The starting design, a 91-residue minibinder, lay against a carrier domain-containing protein from Candidatus Kaiserbacteria.

Target sequence: MKKTIQQKVLDIIRDLSRSEKKLDDHTLLSVKYLDEGIIDSFTLVEMIATLEQRFGIKFSAGELTSQTFRTLAGVITIVEKNLAEQKK

Starting binder sequence: SEIEKELAAAAALFLRRKGDSEEAIELLRAFYIRMKREGLSKEELRFLIKIFFDGMKKRARKGKFKVKFTEEALDELGKIFFEVLDEVYSQ

Modelled complex:
């Protein structure tokens, strides 16, 4: 069974997370992951690099600093946008 | 925090795009200009940058990154971060 983009991102974040809290998928998608301590700034650098590598995409500076990039739901949206742009 | 997010975003742009850093430099310059306008001193920001890179290097030494970030690359990147900081705060 092929994993969705959402599930791939969630798996990556759970692998990288230092948090001992178990959050359900809906909560994890909606929280501001840096503010809530789900990941730290060092892990954020790795998350960005990992996402670029795994999906074969490159984030822009505008995307990385946007309010959208502050939640995993937003990150997934940006990944989907970048993947759609590649296929054109 | 916003400072941590901005440092992480800039670092990510540099580390994956070694040959094309113009976008990352412009992000850093804009960020430092904002911090200066908000009253953050050069020395306060220098300290935060040092802490950020010290943490990155410690994690790299432990082999904790799935993507290879060498200490040498991080040292070089830190020099760029400080050069841009000095440039912005000299104005």

The binder's first helix ran across the target's L34, L44, I48 and L64, and its second touched the target around A61. Its third helix and the following loop covered the target's F42 and V45, with salt bridges around the edges. All structures and outcomes described here were computed, not measured. Every substitution was made in the binder and judged against the baseline, the best design up to that point.

The first mutant, E6→L, changed a helix 1 glutamate that only grazed the target's T65. It scored below the starting design. The leucine settled against T65, but the binder's E4 lost contact with the target's S41, possibly offsetting any gain.

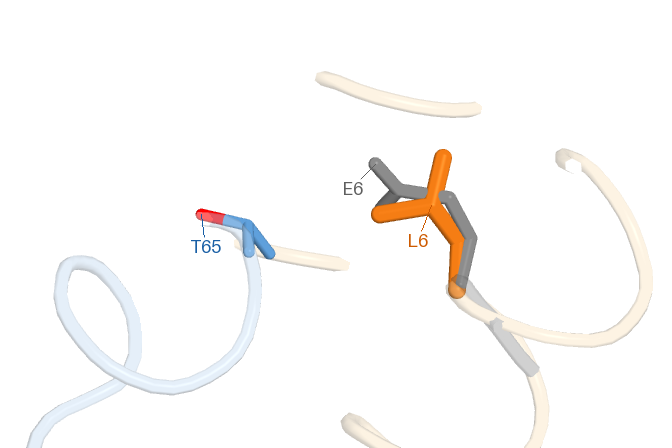
E6→L beside the target's T65, with the old side chain gray, the new one orange and target residues blue. Throughout, dashed lines are the polar contacts of just the one model drawn; the text follows the consensus of the predictions, so the two can differ.

R59→T and F69→D came together. R59, in helix 3, had formed salt bridges with the target's D40 and E46 and a hydrogen bond to T43, while the loop residue F69 rested on the target's V45. The mutant was predicted to bind far worse, and no reliable complex emerged. Losing the salt bridges or placing a charge against valine could each have been responsible.

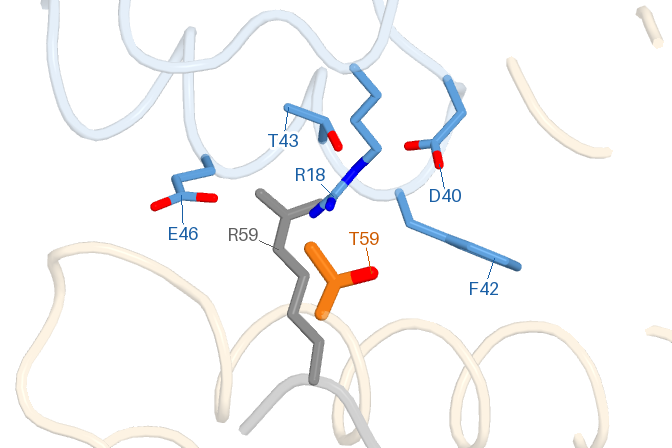
R59→T with the target's R18, D40, F42, T43 and E46.

E4→Q removed the charge from a helix 1 side chain lying against the target's S41. This was expected to hurt. The glutamine only brushed S41, a small difference that did not clearly explain the result.

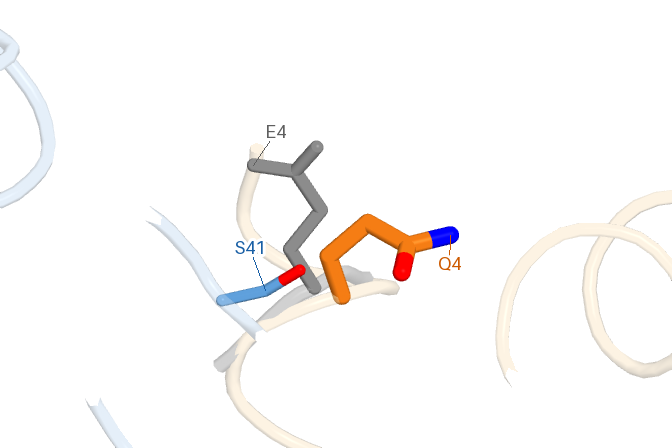
E4→Q next to the target's S41.

M56→D replaced a helix 3 methionine that leaned on the target's F42 and V45. The mutant scored far below the baseline and could not be placed with confidence. A short, charged side chain probably could neither cover these nonpolar residues nor shed its water cheaply.

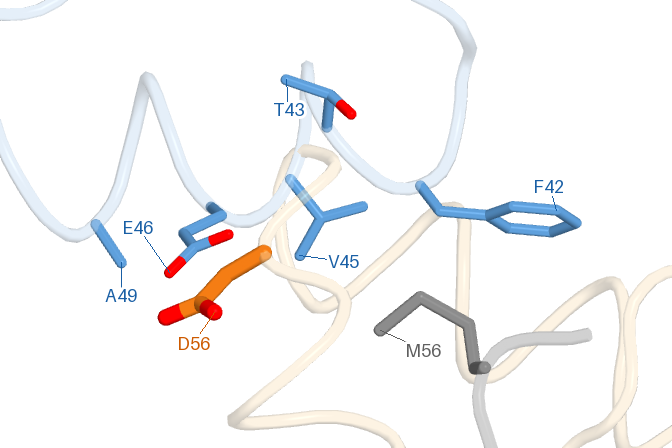
M56→D, laid onto the earlier design's pose, with the target's F42, T43, V45, E46 and A49.

In helix 2, E23→V altered a glutamate that touched the target's S60 and A61 and hydrogen-bonded to the A61 backbone. Predicted binding was far worse, with no dependable pose. Valine cannot make that bond and is less comfortable in a helix, though neither was established as the cause.

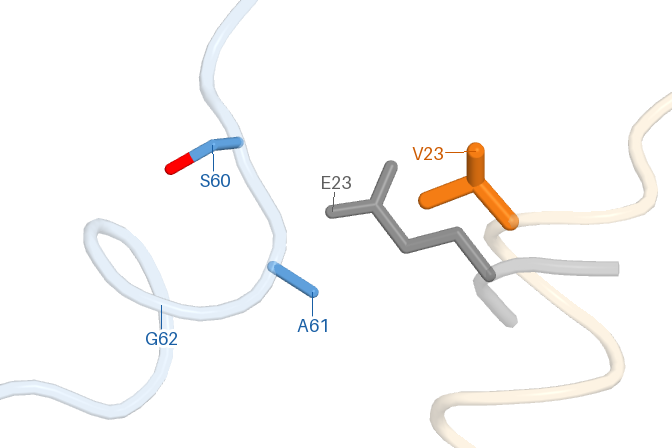
E23→V near the target's S60, A61 and G62.

The next mutant combined L13→V with F69→K. L13, in helix 1, had nestled against the target's A61 and L64, and F69 against V45. The pair was expected to hurt severely, and the binder's position became uncertain. Shortening one nonpolar contact and charging another were both plausible causes.

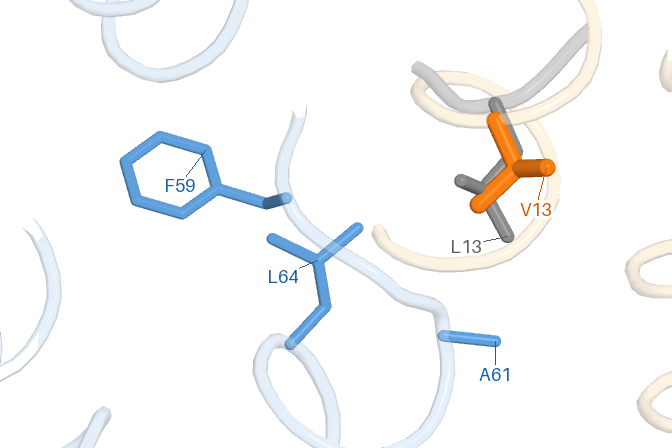
L13→V with the target's F59, A61 and L64.

F69→W enlarged the aromatic ring resting on the target's V45. This mutant was predicted to bind better and became the baseline. Tryptophan reached the target's E46 and A49 as well as V45, so its broader face likely covered more of that helix. The binder's A11 also met V45, while its V67 left A49.

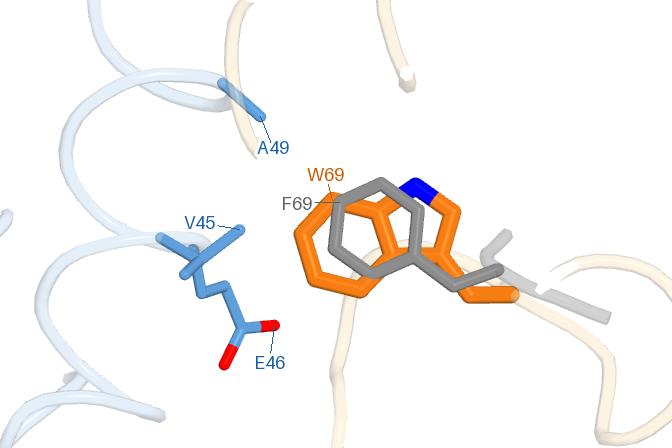
F69→W against the target's V45, E46 and A49.

K5→I replaced a helix 1 lysine that lay against the target's L34 and R70, close to the arginine's positive charge. It scored above the baseline and was carried forward. Isoleucine touched the same residues, presumably keeping the nonpolar packing while removing the repulsion.

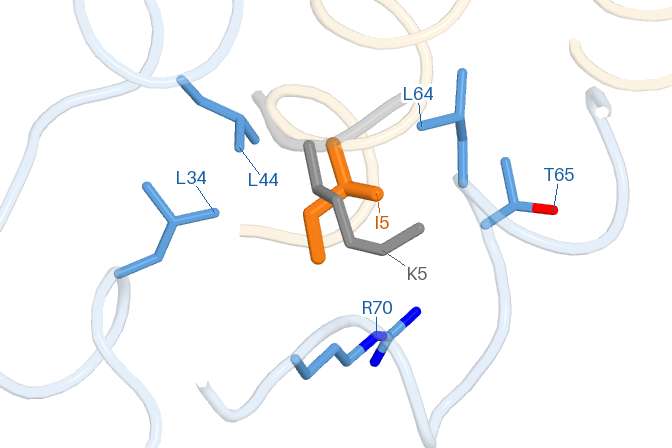
K5→I among the target's L34, L44, L64, T65 and R70.

L13→H put a polar ring where leucine had met the target's A61 and L64. The mutant was predicted to bind far worse. Histidine gave up those contacts and hydrogen-bonded to the backbone of the target's F59, a bond that the binder's R16 lost. The exchange suggested that nonpolar packing mattered more at this position than a polar contact.

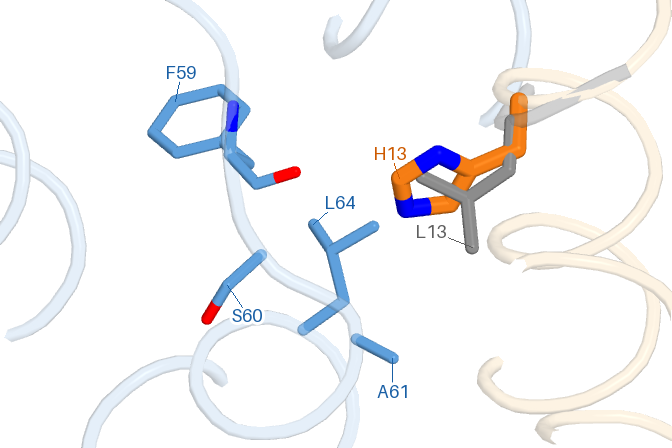
L13→H with the target's F59, S60, A61 and L64.

I5→D was paired with L27→V. I5 had touched the target's L34 and R70, and L27, in helix 2, the target's A61. Together they scored far below the baseline. Valine kept the A61 contact. Aspartate stayed on L34 but hydrogen-bonded to the target's S41 instead of pairing with R70, and the binder's E2 lost its own salt bridge to R70. Helix 1 may have shifted, although neither substitution could be blamed individually.

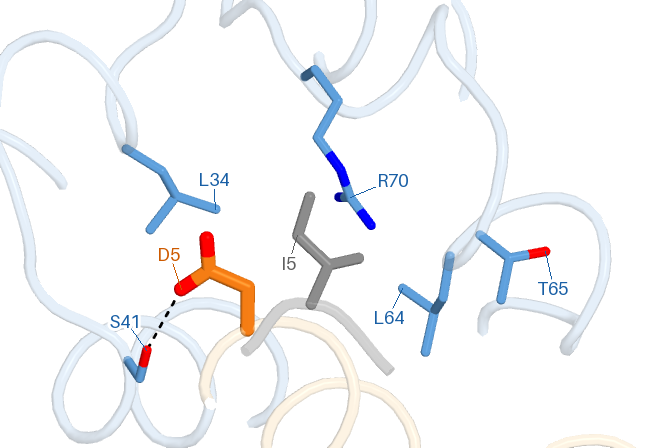
I5→D with the target's L34, S41, L64, T65 and R70.

E4→Q returned, now with F53→L. E4 lay against the target's S41, whereas F53, in helix 3, had no lasting contact with the target. The combination was expected to help, and both substitutions entered the baseline. Glutamine stayed on S41, leucine made no stable target contact, and the binder's R59 gained contact with the target's R18. Since E4→Q alone had scored lower in an earlier background, F53→L may have adjusted the binder's internal packing, but it was never tried alone.

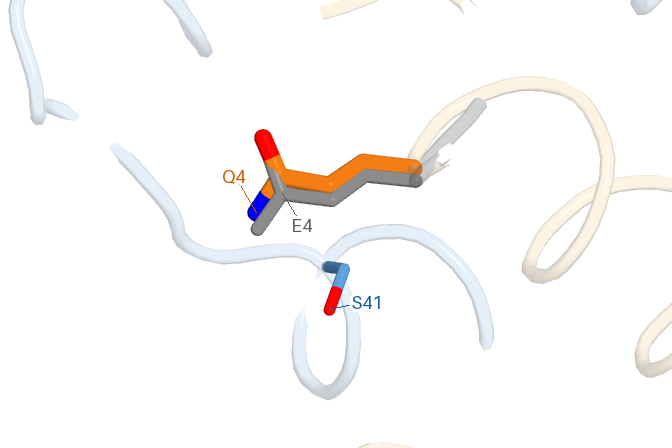
E4→Q beside the target's S41.

R59→K kept the positive charge of a residue that bridged to the target's D40, hydrogen-bonded to T43 and touched F42 and the like-charged R18. Predicted binding was about the same, and the baseline stood. Lysine retained only the bond to T43. Relief from repulsion by R18 may have balanced the lost contacts.

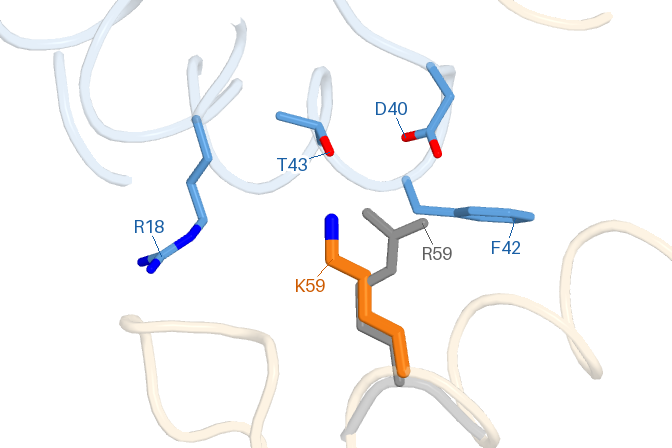
R59→K with the target's R18, D40, F42 and T43.

E23→D shortened the side chain that touched the target's A61 and bonded to its backbone. The mutant scored level with the baseline and was not retained. Aspartate made no persistent target contact, so the backbone bond appeared dispensable, and its loss alone was unlikely to explain the earlier valine result.

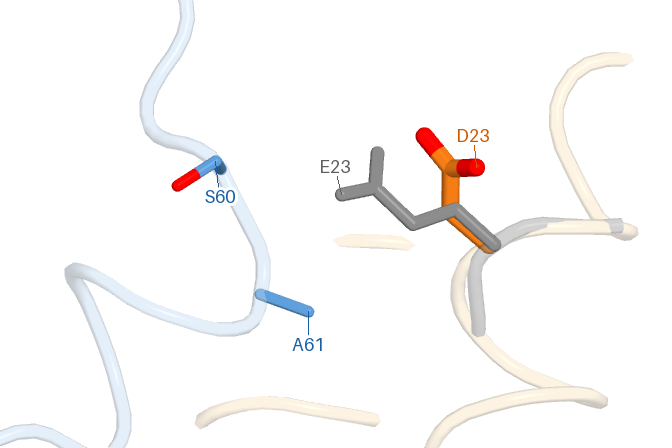
E23→D near the target's S60 and A61.

A9→I and K64→E were introduced together. A9, in helix 1, had touched the target's L64, while the loop residue K64 lay against the target's R18 and made a backbone hydrogen bond with it. The mutant was predicted to bind better and became the baseline. Isoleucine extended across the target's L64 and T65, and glutamate formed a salt bridge with R18. Fuller packing and opposite charges could both have contributed, even though a few other contacts, including that of the binder's Q4 with S41, were lost.

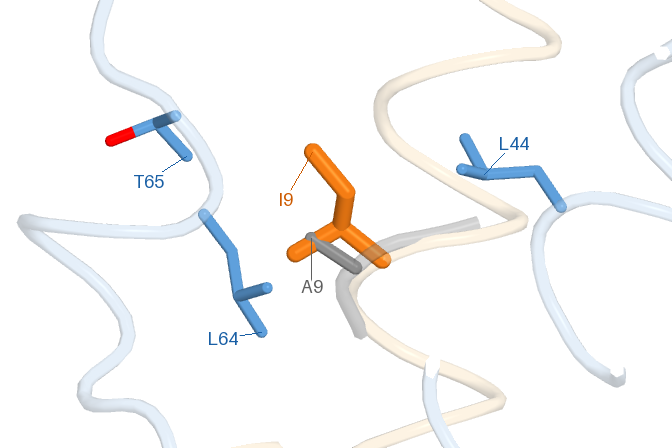
A9→I with the target's L44, L64 and T65.

A8→V added bulk to a helix 1 alanine sitting against the target's S41 and L44. It scored far below the baseline. Valine also reached the target's V45, but the binder's E2, I5 and A12 lost contacts with R70, L34 and V45, respectively. The branched side chain probably propped the helix away from a closely fitting surface.

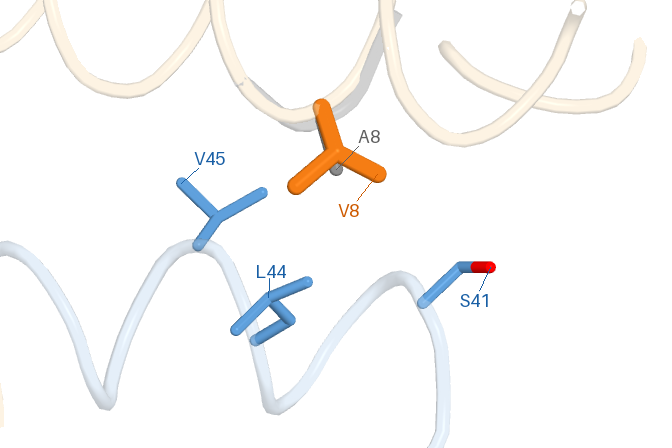
A8→V against the target's S41, L44 and V45.

A11→I accompanied F52→M. A11, in helix 1, had touched the target's V45, and F52, in helix 3, the target's F42. The pair was expected to hurt. Both contacts survived and methionine also reached the target's S41, but the binder's F65 came off F42 and its V67 stopped packing against E46. Crowding at position 11 or the loss of an aromatic partner for F42 might have disturbed that loop.

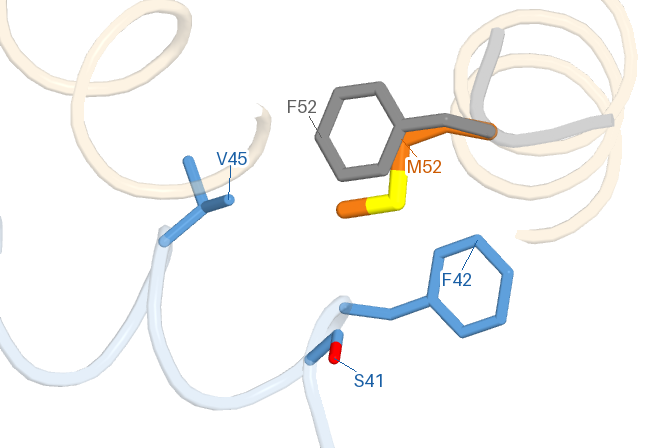
F52→M with the target's S41, F42 and V45.

A11→K placed a long, charged side chain where alanine met the target's V45. The mutant was predicted to bind far worse and yielded no trustworthy pose. This snug, nonpolar spot likely tolerated the bulk, the charge or both poorly.

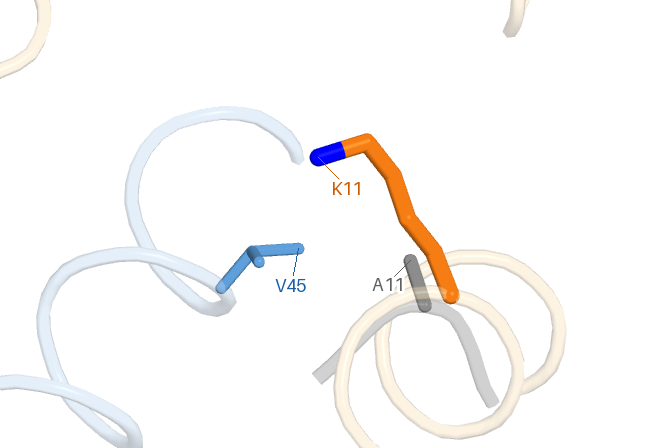
A11→K beside the target's V45.

K66→Q neutralized a loop residue whose backbone hydrogen-bonded to the target's E46. It scored about the same as the baseline and was not kept. The backbone bond remained, as such bonds can when a side chain changes, and a new hydrogen bond to the target's D15 brought no evident benefit.

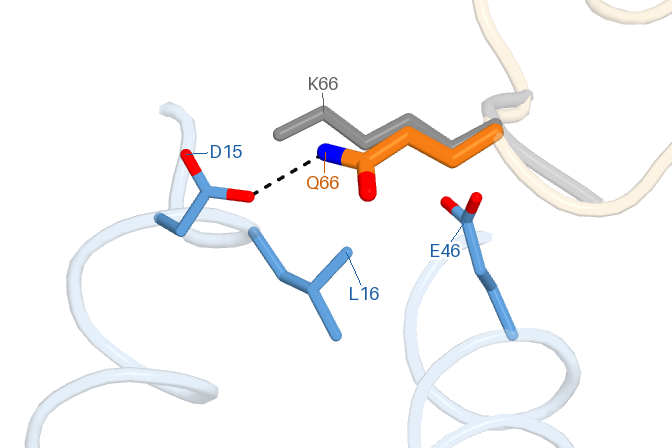
K66→Q with the target's D15, L16 and E46.

The best design overall carried E4→Q, K5→I, A9→I, F53→L, K64→E and F69→W. It was predicted to bind far better than the starting design, and its interface was modelled with confidence.

Final binder sequence: SEIQIELAIAAALFLRRKGDSEEAIELLRAFYIRMKREGLSKEELRFLIKIFLDGMKKRARKGEFKVKWTEEALDELGKIFFEVLDEVYSQ

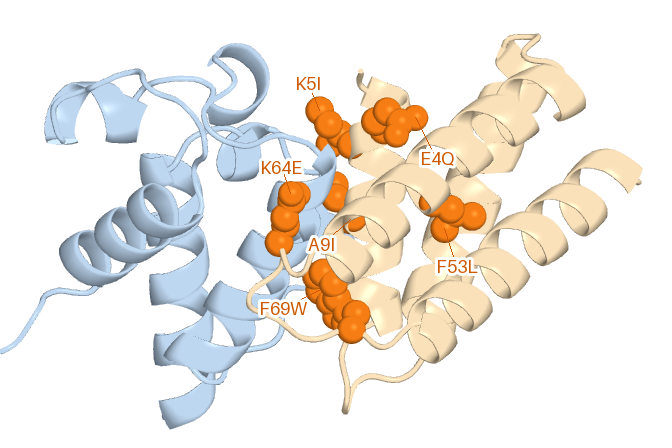
The final complex, with the target pale blue, the binder pale orange and the side chains that differ from the start as orange spheres.

For this target, the predictions favored a nonpolar face on the binder's first helix: isoleucine at position 5 against the target's L34, leucine at 13 against A61 and L64, and small alanines at 8 and 11 against L44 and V45. The target's F42 and V45 were best covered by the binder's M56 and a broad aromatic at 69, with F52 and F65 alongside. Isoleucine at 9 and a glutamate at 64 facing the target's R18 were favored as a pair, as were Q4 and L53. The polar rim was more forgiving, accepting arginine or lysine at binder position 59, either acid at 23, and lysine or glutamine at 66. The predictions argued against charged or polar side chains at the nonpolar contacts, extra bulk at 8, valine at 23 and a positive charge facing the target's R70.